Editing a minibinder against a bacterial Thoeris anti-defense 2-like domain-containing protein

Target sequence: MKEYIGVKLIKAEPMNLIDAEEKLQKKIKPGNEPGYLVVYQDGYMSWSPKEQFKEAYRETDGMTFGFAIEAAKQGFKIARAGWNGKGMFVVLMDALKLPAHSSQEPGAKVNDRTAKYIGEDTPLESQPYFAMWTAQGKWQPGWLASQADMLAEDWRIVS

Starting binder: SKFEEIIARLARRYRKLAEKSKDKASVLRAKDYLEVLKAMLENKSSDEERDMMIAQVEQELDKIEAQ

Here is the predicted structure of the unmutated complex.
């Protein structure tokens, strides 16, 4: 049997088992215990016991690095609370895939300045990359996480 | 300046395409990239940094338009 690990963005509210069974109109298990009503992005609802929920999910303002990276993959800006409101954030930028300057296709293509260096017939392709808006108001493509960043649990999604 | 004119053109194109688009992911990326591009003007970024971000914005707008 293969092992899997996953991350999902959900909404949830504290709700005891009995209250959740009434809301969902179904029996889940005997007894009563604390937990969370979970609402998935497609609108599907389930209930999770409290400790199981806390193992699987973090609030989006106190994430581990792994959760933050998955949020960035979904297009969110991420930042550390410890950056103290300096307007800093990290995003995952999509790969650039531009036709060569010589291309006759409509749309974006390698511009004349870049073509001077890579040639008229050379397309521009990148990998996806992380970029940071720094505390100094500079854009830093190719952001590298520090050990402290990777071990931090104060990651959040920012607007 | 040329950079300001490029930003204005991209902003107008964004507003037109975003109103009609159902691709929310591309619209959000285009918006965020355009905001970074505008901030680059205020911080006197290099031509190379500007070129890269311009390409990112244009690519996102092309994706929106193709739908």
């Amino acid at each position: 049997m293969k092992e899997y690990i996953g991350v999902k963005l959900i909404k949830a509210e504290p709700m005891n088992l009995i209250d959740a069974e009434e809301k969902l109109q179904k029996k889940i298990k005997p007894g009563n215990e604390p937990g969370y009503l979970v609402v998935y992005q497609d609108g599907y609802m389930s209930w999770s016991p409290k400790e199981q929920f806390k193992e699987a999910y973090r609030e989006t303002d106190g994430m581990t690095f792994g959760f933050a990276i998955e949020a960035a993959k979904q297009g969110f800006k991420i930042a550390r609370a410890g950056w103290n409101g300096k307007g800093m954030f990290v995003v995952l930028m999509d790969a650039l895939k531009l036709p060569a300057h010589s291309s006759q296709e409509p749309g974006a293509k390698v511009n004349d300045r870049t073509a001077k260096y890579i040639g008229e017939d050379t397309p521009l392709e990148s990998q996806p990359y992380f970029a940071m808006w720094t505390a100094q108001g500079k854009w830093q493509p190719g952001w590298l996480a520090s050990q402290a960043d990777m071990l931090a649990e104060d990651w959040r999604i920012v607007s | 300046s040329k950079f300001e004119e490029i930003i204005a053109r991209l902003a107008r194109r964004y507003r037109k395409l975003a109103e009609k688009s159902k691709d929310k992911a591309s619209v959000l990326r285009a918006k965020d990239y355009l905001e970074v591009l505008k901030a680059m003007l205020e911080n006197k970024s290099s031509d190379e940094e500007r070129d890269m971000m311009i390409a990112q914005v244009e690519q996102e707008l092309d994706k929106i338009e193709a739908q």

All structures and binding effects here were computed rather than measured, and may be mistaken.

Step 1. The edit was valine 36 to alanine, in the binder's second helix, where the valine rested against target Phe89, Trp133 and Trp139. Once it was made, the predicted interaction was badly undermined. The variant could not be placed reliably on the target, probably because a lone methyl left that aromatic cluster underfilled.

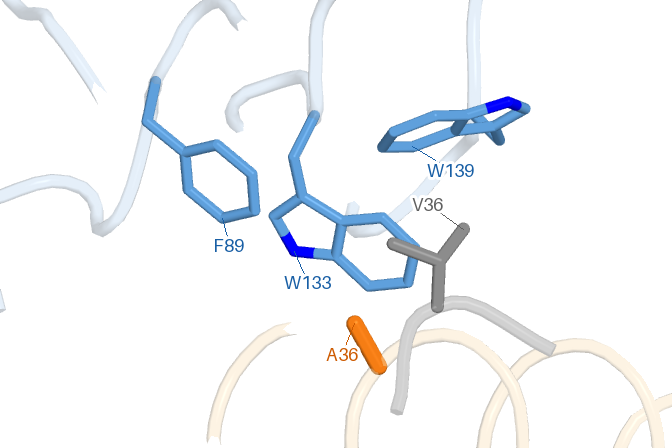
Valine 36 to alanine, with the old side chain gray, the new one orange, and target Phe89, Trp133 and Trp139 blue. Each close-up shows one of several predicted models, with close polar atoms joined by dashes; the description keeps to bonds found in a majority of the models.

Step 2. One turn along, alanine 39, which touched target Trp133, was changed to leucine. This variant was predicted to be a much stronger binder and became the parent sequence. Leucine kept Trp133 and also reached target Phe89, presumably burying aromatic surface that alanine had left open.

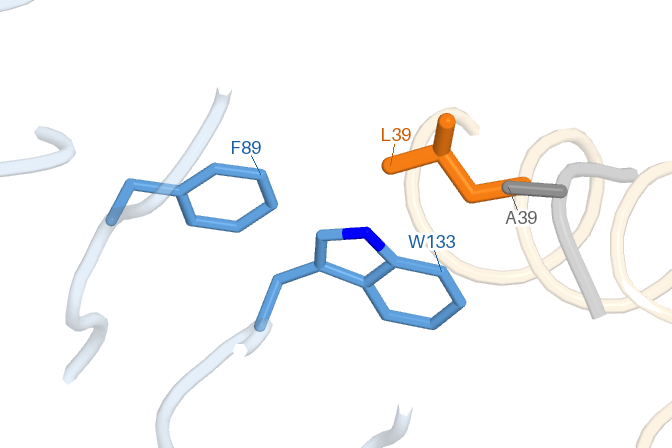
Alanine 39 to leucine, with target Phe89 and Trp133.

Step 3. In the third helix, methionine 52, lying against target Leu96 and Leu124, was changed to phenylalanine. I'd call this a predicted loser against the parent sequence. The ring met the same leucines, but binder Asp47 lost its salt bridge to target Arg113. A flexible chain may have fitted this spot more easily than a rigid ring.

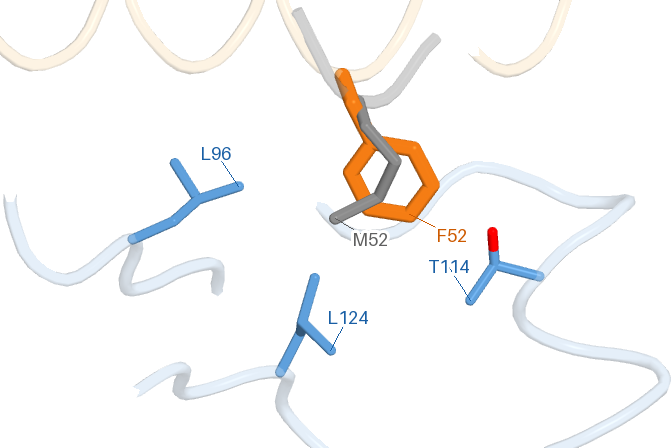
Methionine 52 to phenylalanine, with target Leu96, Thr114 and Leu124.

Step 4. Next came tyrosine 33 to isoleucine, in the second helix. The tyrosine lay on target Met93 and hydrogen-bonded to the backbone of Leu92 and Asp94. The mutant's predicted binding was diminished. Isoleucine retained Met93 but could make neither hydrogen bond, which likely explained the cost, though contacts shifted elsewhere too.

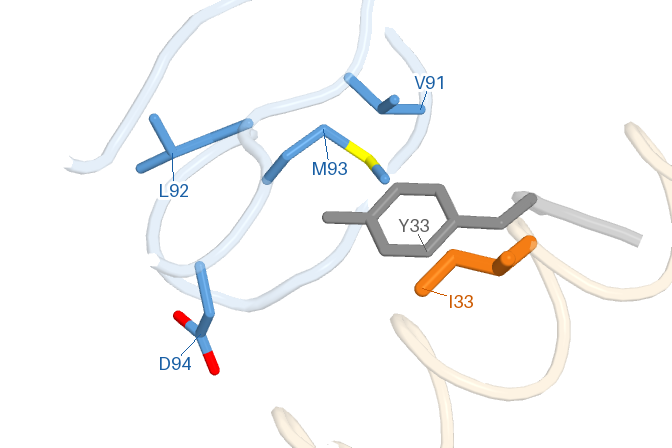
Tyrosine 33 to isoleucine, with target Val91, Leu92, Met93 and Asp94.

Step 5. Glutamine 56, in the third helix, was changed to lysine. It had touched target Met93 and Leu96 and hydrogen-bonded to the backbone of Asp94. The variant's computed affinity came out far behind the parent sequence's. No dependable complex emerged; I suspect a full charge was hard to accommodate between those hydrophobic side chains.

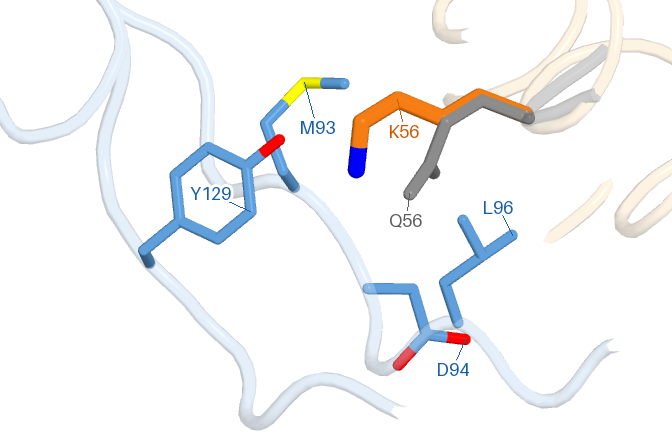
Glutamine 56 to lysine, laid onto the parent sequence's pose, with target Met93, Asp94, Leu96 and Tyr129.

Step 6. Tyrosine 33, with its contact to target Met93 and its hydrogen bonds to the target backbone, was changed to lysine. The complex was predicted to be much looser than with the parent sequence, and its geometry was uncertain. Lysine can donate hydrogen bonds, but it probably made a poor substitute for a flat ring against methionine.

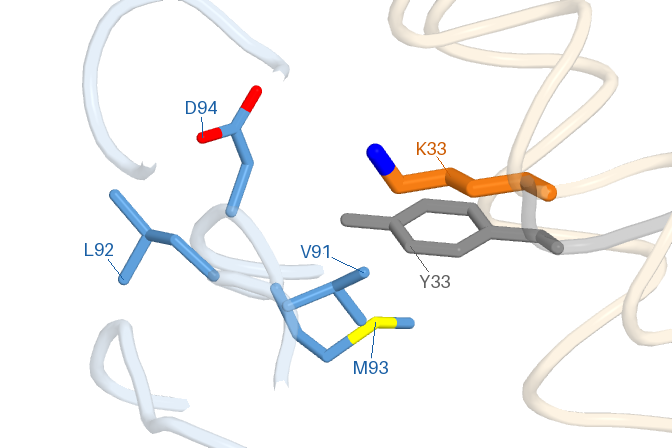
Tyrosine 33 to lysine, with target Val91, Leu92, Met93 and Asp94.

Step 7. Two edits were made in the third helix: glutamate 49 to arginine and alanine 55 to serine. The glutamate had grazed target Trp139, and the alanine touched target Leu98. With both in place, the modelled interaction was severely undermined, leaving no trustworthy pose. The charge reversal, the hydroxyl beside a leucine, or both could have been responsible.

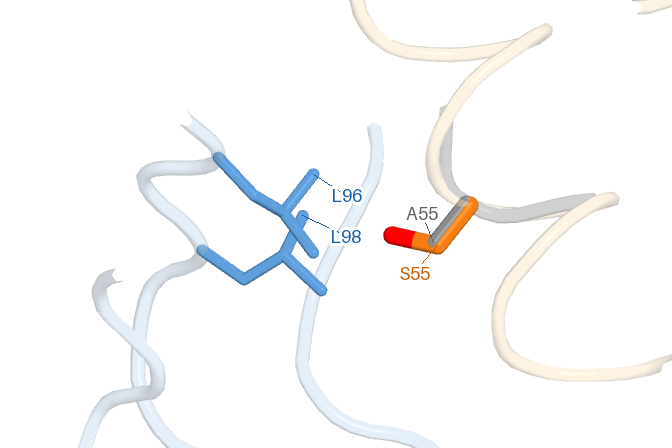
Alanine 55 to serine, laid onto the parent sequence's pose, with target Leu96 and Leu98.

Step 8. Leucine 39, in contact with target Phe89 and Trp133, was changed to isoleucine. This variant was predicted to be a far weaker binder than the parent sequence. Isoleucine held Trp133 but missed Phe89, just as alanine had. The two isomers have the same volume, so leucine's branching farther from the backbone seemed to supply the necessary reach.

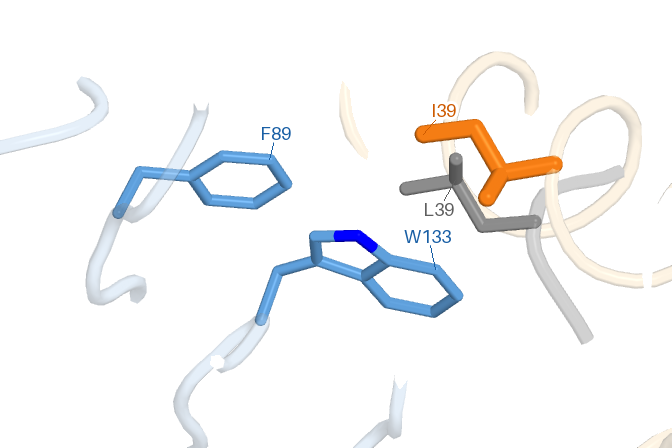
Leucine 39 to isoleucine, with target Phe89 and Trp133.

Step 9. Glutamine 59, in the third helix, was changed to lysine. It had lain against target Leu96 and hydrogen-bonded to the backbone of Ala95 and Lys97. I'd call this a heavy loser in predicted binding. The new side chain kept Ala95 and Leu96 but lost the bond to Lys97, and binder Asp51 let go of target Asn111. An amide both donates and accepts hydrogen bonds, whereas lysine only donates, which probably mattered along this stretch of backbone.

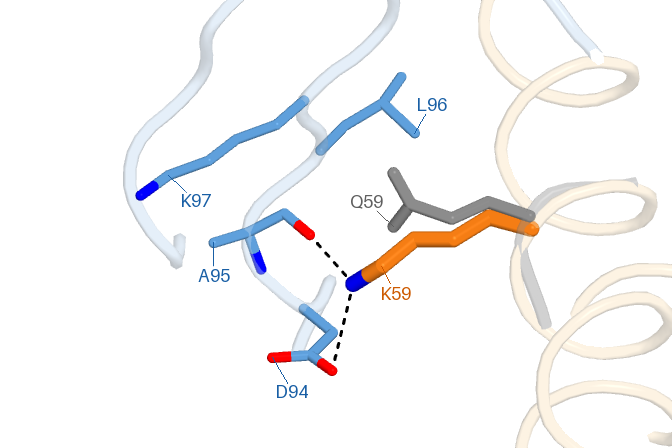
Glutamine 59 to lysine, with target Asp94, Ala95, Leu96 and Lys97.

Step 10. Glutamate 49, only brushing target Trp139, was changed to aspartate. The mutant's predicted binding was enhanced, and it became the parent sequence. Aspartate made fuller contact with Trp139. Perhaps the shorter chain, with the same charge, settled more neatly beside the ring.

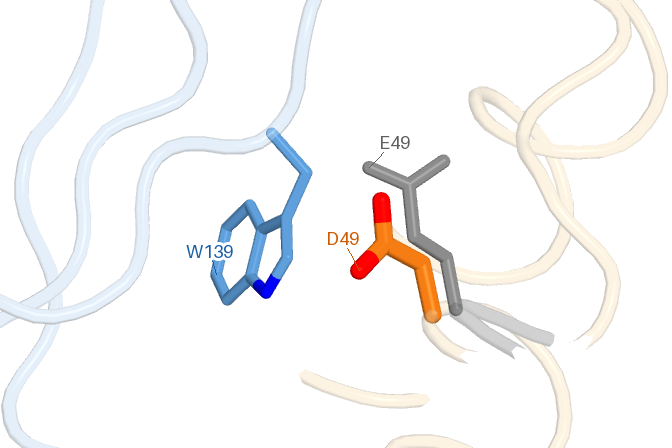
Glutamate 49 to aspartate, with target Trp139.

Step 11. Tyrosine 33, still on target Met93 and bonded to the backbone of Leu92 and Asp94, was changed to tryptophan. The computed affinity came out far behind that of the parent sequence. No convincing placement was found. Aromatic character alone was apparently insufficient: the indole is bulkier and cannot put a donor where tyrosine puts its hydroxyl.

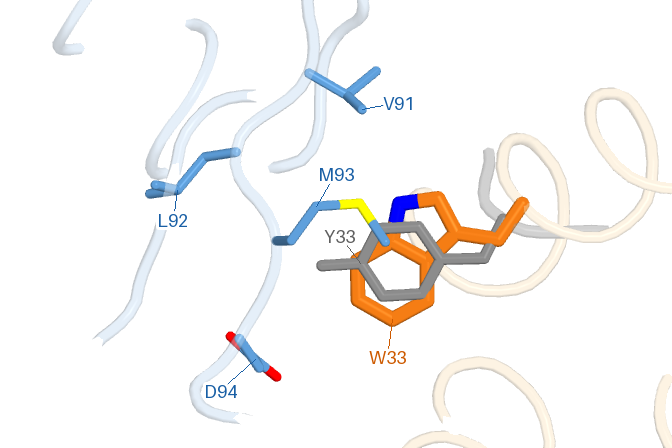
Tyrosine 33 to tryptophan, with target Val91, Leu92, Met93 and Asp94.

Step 12. This step combined arginine 29 to alanine, in the second helix, with aspartate 62 to leucine, in the third. The arginine formed a salt bridge with target Asp94, while the aspartate skimmed target Ala108. The complex was expected to be much looser than with the parent sequence. Neither new residue held a consistent contact, and the binder's Leu28 and Tyr33 lost interactions, though others appeared elsewhere. The missing salt bridge was my first suspect, but the edits were not tested apart.

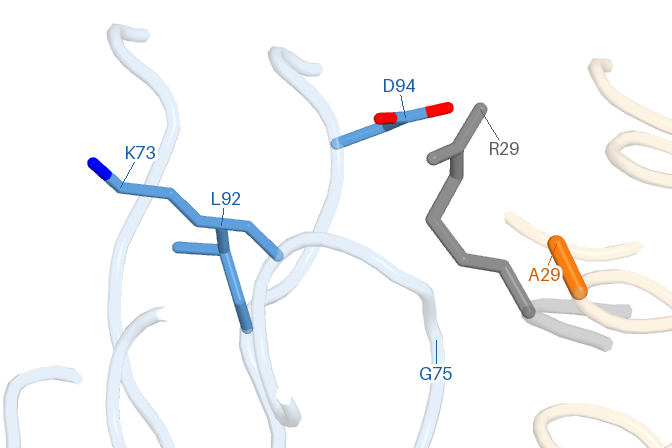
Arginine 29 to alanine, with target Lys73, Gly75, Leu92 and Asp94.

Step 13. Leucine 28, in the second helix and against target Gly75 and Phe76, was changed to methionine. Once this edit was made, the predicted interaction was undermined. Methionine touched the same pair, so the local contacts did not explain it. Farther off, the binder lost contacts with target Arg113 and Ala108.

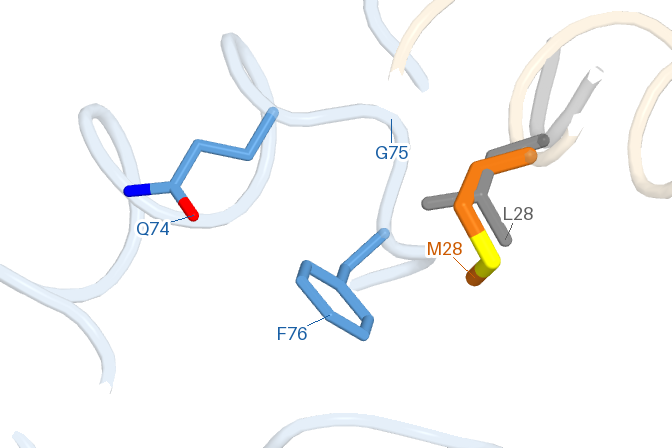
Leucine 28 to methionine, with target Gln74, Gly75 and Phe76.

Step 14. Aspartate 62, in marginal contact with target Ala108, was changed to glutamate. This variant was predicted to be about as effective a binder as the parent sequence, which was retained. Glutamate only grazed target Gly107 and Ala108, suggesting that length mattered little at this edge. The salt bridge from binder Asp47 to target Arg113 vanished here too, so its loss was not by itself a reliable sign of trouble.

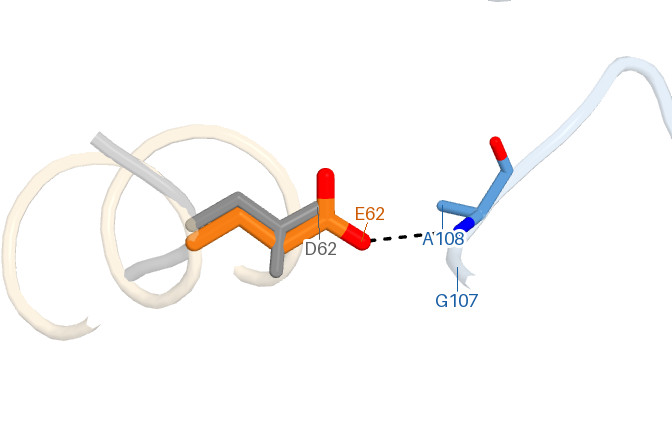
Aspartate 62 to glutamate, with target Gly107 and Ala108.

Step 15. Aspartate 32 to threonine, in the second helix, was paired with glutamine 56 to histidine. The aspartate had touched target Lys77; the glutamine lay against target Met93 and Leu96 and bonded to the backbone of Asp94. I'd call the pair a predicted winner, and it became the parent sequence. Threonine kept Lys77, added target Val91 and hydrogen-bonded to the backbone of Gly75. Histidine kept Met93 and Leu96 and traded the Asp94 bond for packing and a hydrogen bond with target Tyr129. Both residues can offer a polar group and nonpolar surface without a full charge, which plausibly suited these mixed sites, but neither could be credited alone.

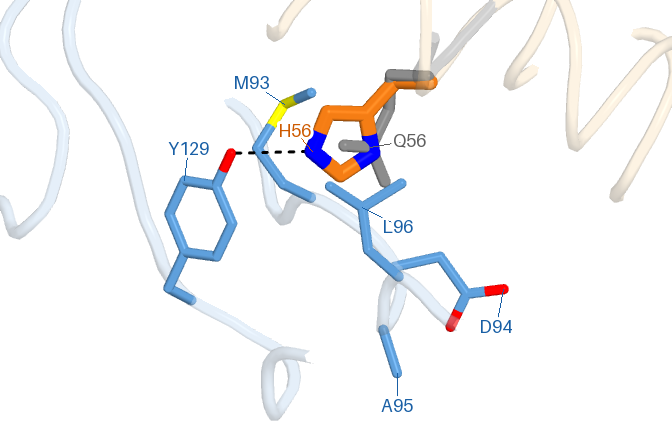
Glutamine 56 to histidine, with target Met93, Asp94, Ala95, Leu96 and Tyr129.

Step 16. Valine 36 to tyrosine and methionine 40 to phenylalanine were made together in the second helix. The valine touched target Phe89 and Trp139, and the methionine target Trp133 and Trp139. The double mutant's predicted binding was greatly diminished, with no reliable docking arrangement. Two added rings probably overcrowded the aromatic cluster, although either might have done the damage.

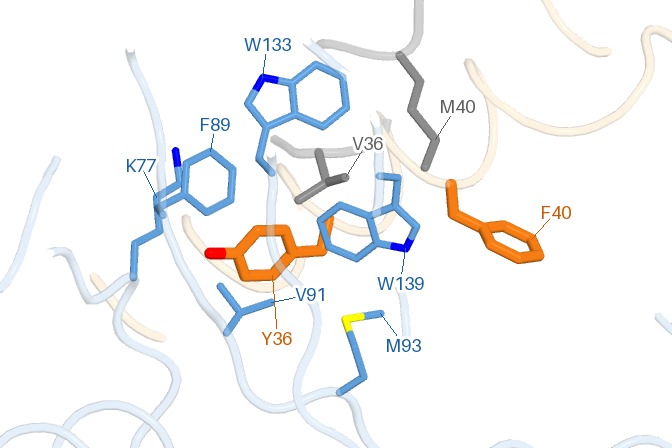
Valine 36 to tyrosine and methionine 40 to phenylalanine, with target Lys77, Phe89, Val91, Met93, Trp133 and Trp139.

Step 17. Alanine 55, now lightly touching target Leu96 and Leu98, was changed to leucine. The modelled affinity came out far behind the parent sequence's. The complex was poorly defined. A light contact need not mean spare room, and the helix may have run too close to the target for a larger side chain.

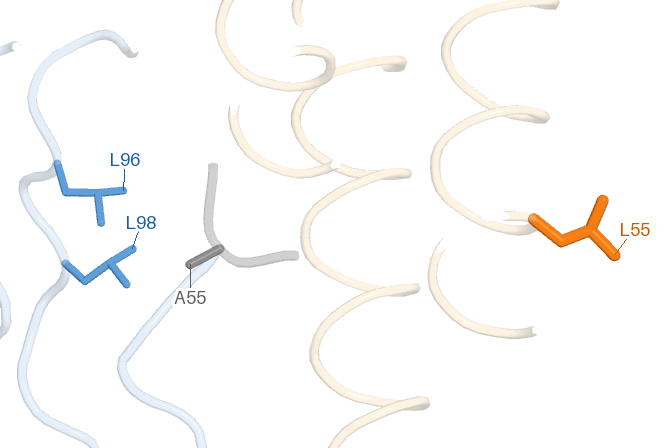
Alanine 55 to leucine, laid onto the parent sequence's pose, with target Leu96 and Leu98.

Step 18. The same alanine 55, beside target Leu96 and Leu98, was changed to arginine. The complex was predicted to be far looser than with the parent sequence. The arginine found no lasting partner, and the binder moved: its Phe3 met target Trp139 and Pro141, its Ile6 met target Leu96, and its Arg29 left target Asp94. This again suggested that the original arrangement had little room at position 55.

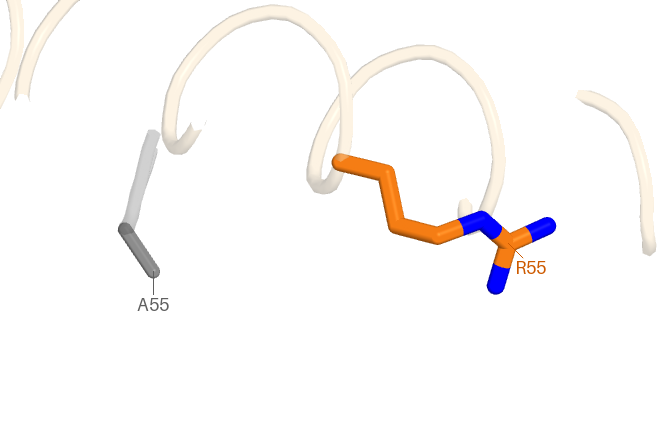
Alanine 55 to arginine, with the parent binder laid onto the new pose and no target residue close enough to draw.

Step 19. Aspartate 47, early in the third helix and salt-bridged to target Arg113, was changed to glycine. Once it was made, the predicted interaction was severely undermined, and the binder had no credible position on the target. Since step 14 had shed that bridge without apparent cost, glycine's tendency to loosen a helix may have contributed as well.

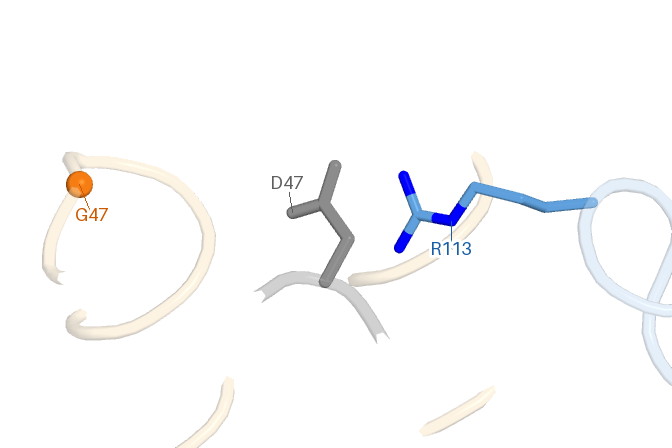
Aspartate 47 to glycine, laid onto the parent sequence's pose, with target Arg113.

The best design was that of step 15, carrying aspartate 32 to threonine, alanine 39 to leucine, glutamate 49 to aspartate and glutamine 56 to histidine. It was predicted to bind far better than the starting binder, through a confidently modelled interface.

Final binder: SKFEEIIARLARRYRKLAEKSKDKASVLRAKTYLEVLKLMLENKSSDEDRDMMIAHVEQELDKIEAQ

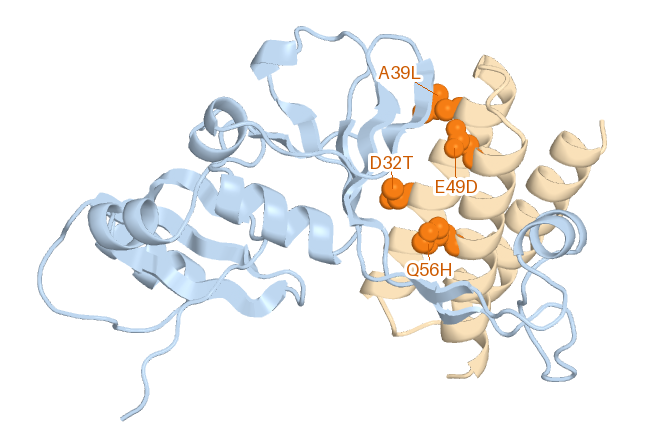
The final complex, with the target pale blue, the binder pale orange and the side chains that differ from the start as orange spheres.

The predictions favored closely fitted, nonaromatic hydrophobic side chains against the target's Phe89, Trp133 and Trp139: binder Val36, Leu39 and Met40, with the short acid Asp49 beside Trp139. Leucine at 39 gave the largest predicted gain. Binder Leu28, Met52 and Met53 covered further hydrophobic surface, and a small Ala55 was preferred next to target Leu96 and Leu98.

Along the target's stretch from Met93 to Lys97, the models favored uncharged residues that both packed and hydrogen-bonded: binder Tyr33, Gln59 and His56, the last tested only together with Thr32. Around these, the preferred design kept complementary charges, with binder Arg29 and Lys63 facing target Asp94, binder Glu35 facing target Lys77, and binder Asp47 and Asp51 facing target Arg113. Position 62 tolerated either acid.

The predictions argued against lysine at binder positions 33, 56 and 59, shrinking Val36, bulky residues at 55, and rings at 52 or at 36 and 40 together. They also disfavored glycine at 47 and even close substitutes such as methionine at 28, tryptophan at 33 and isoleucine at 39.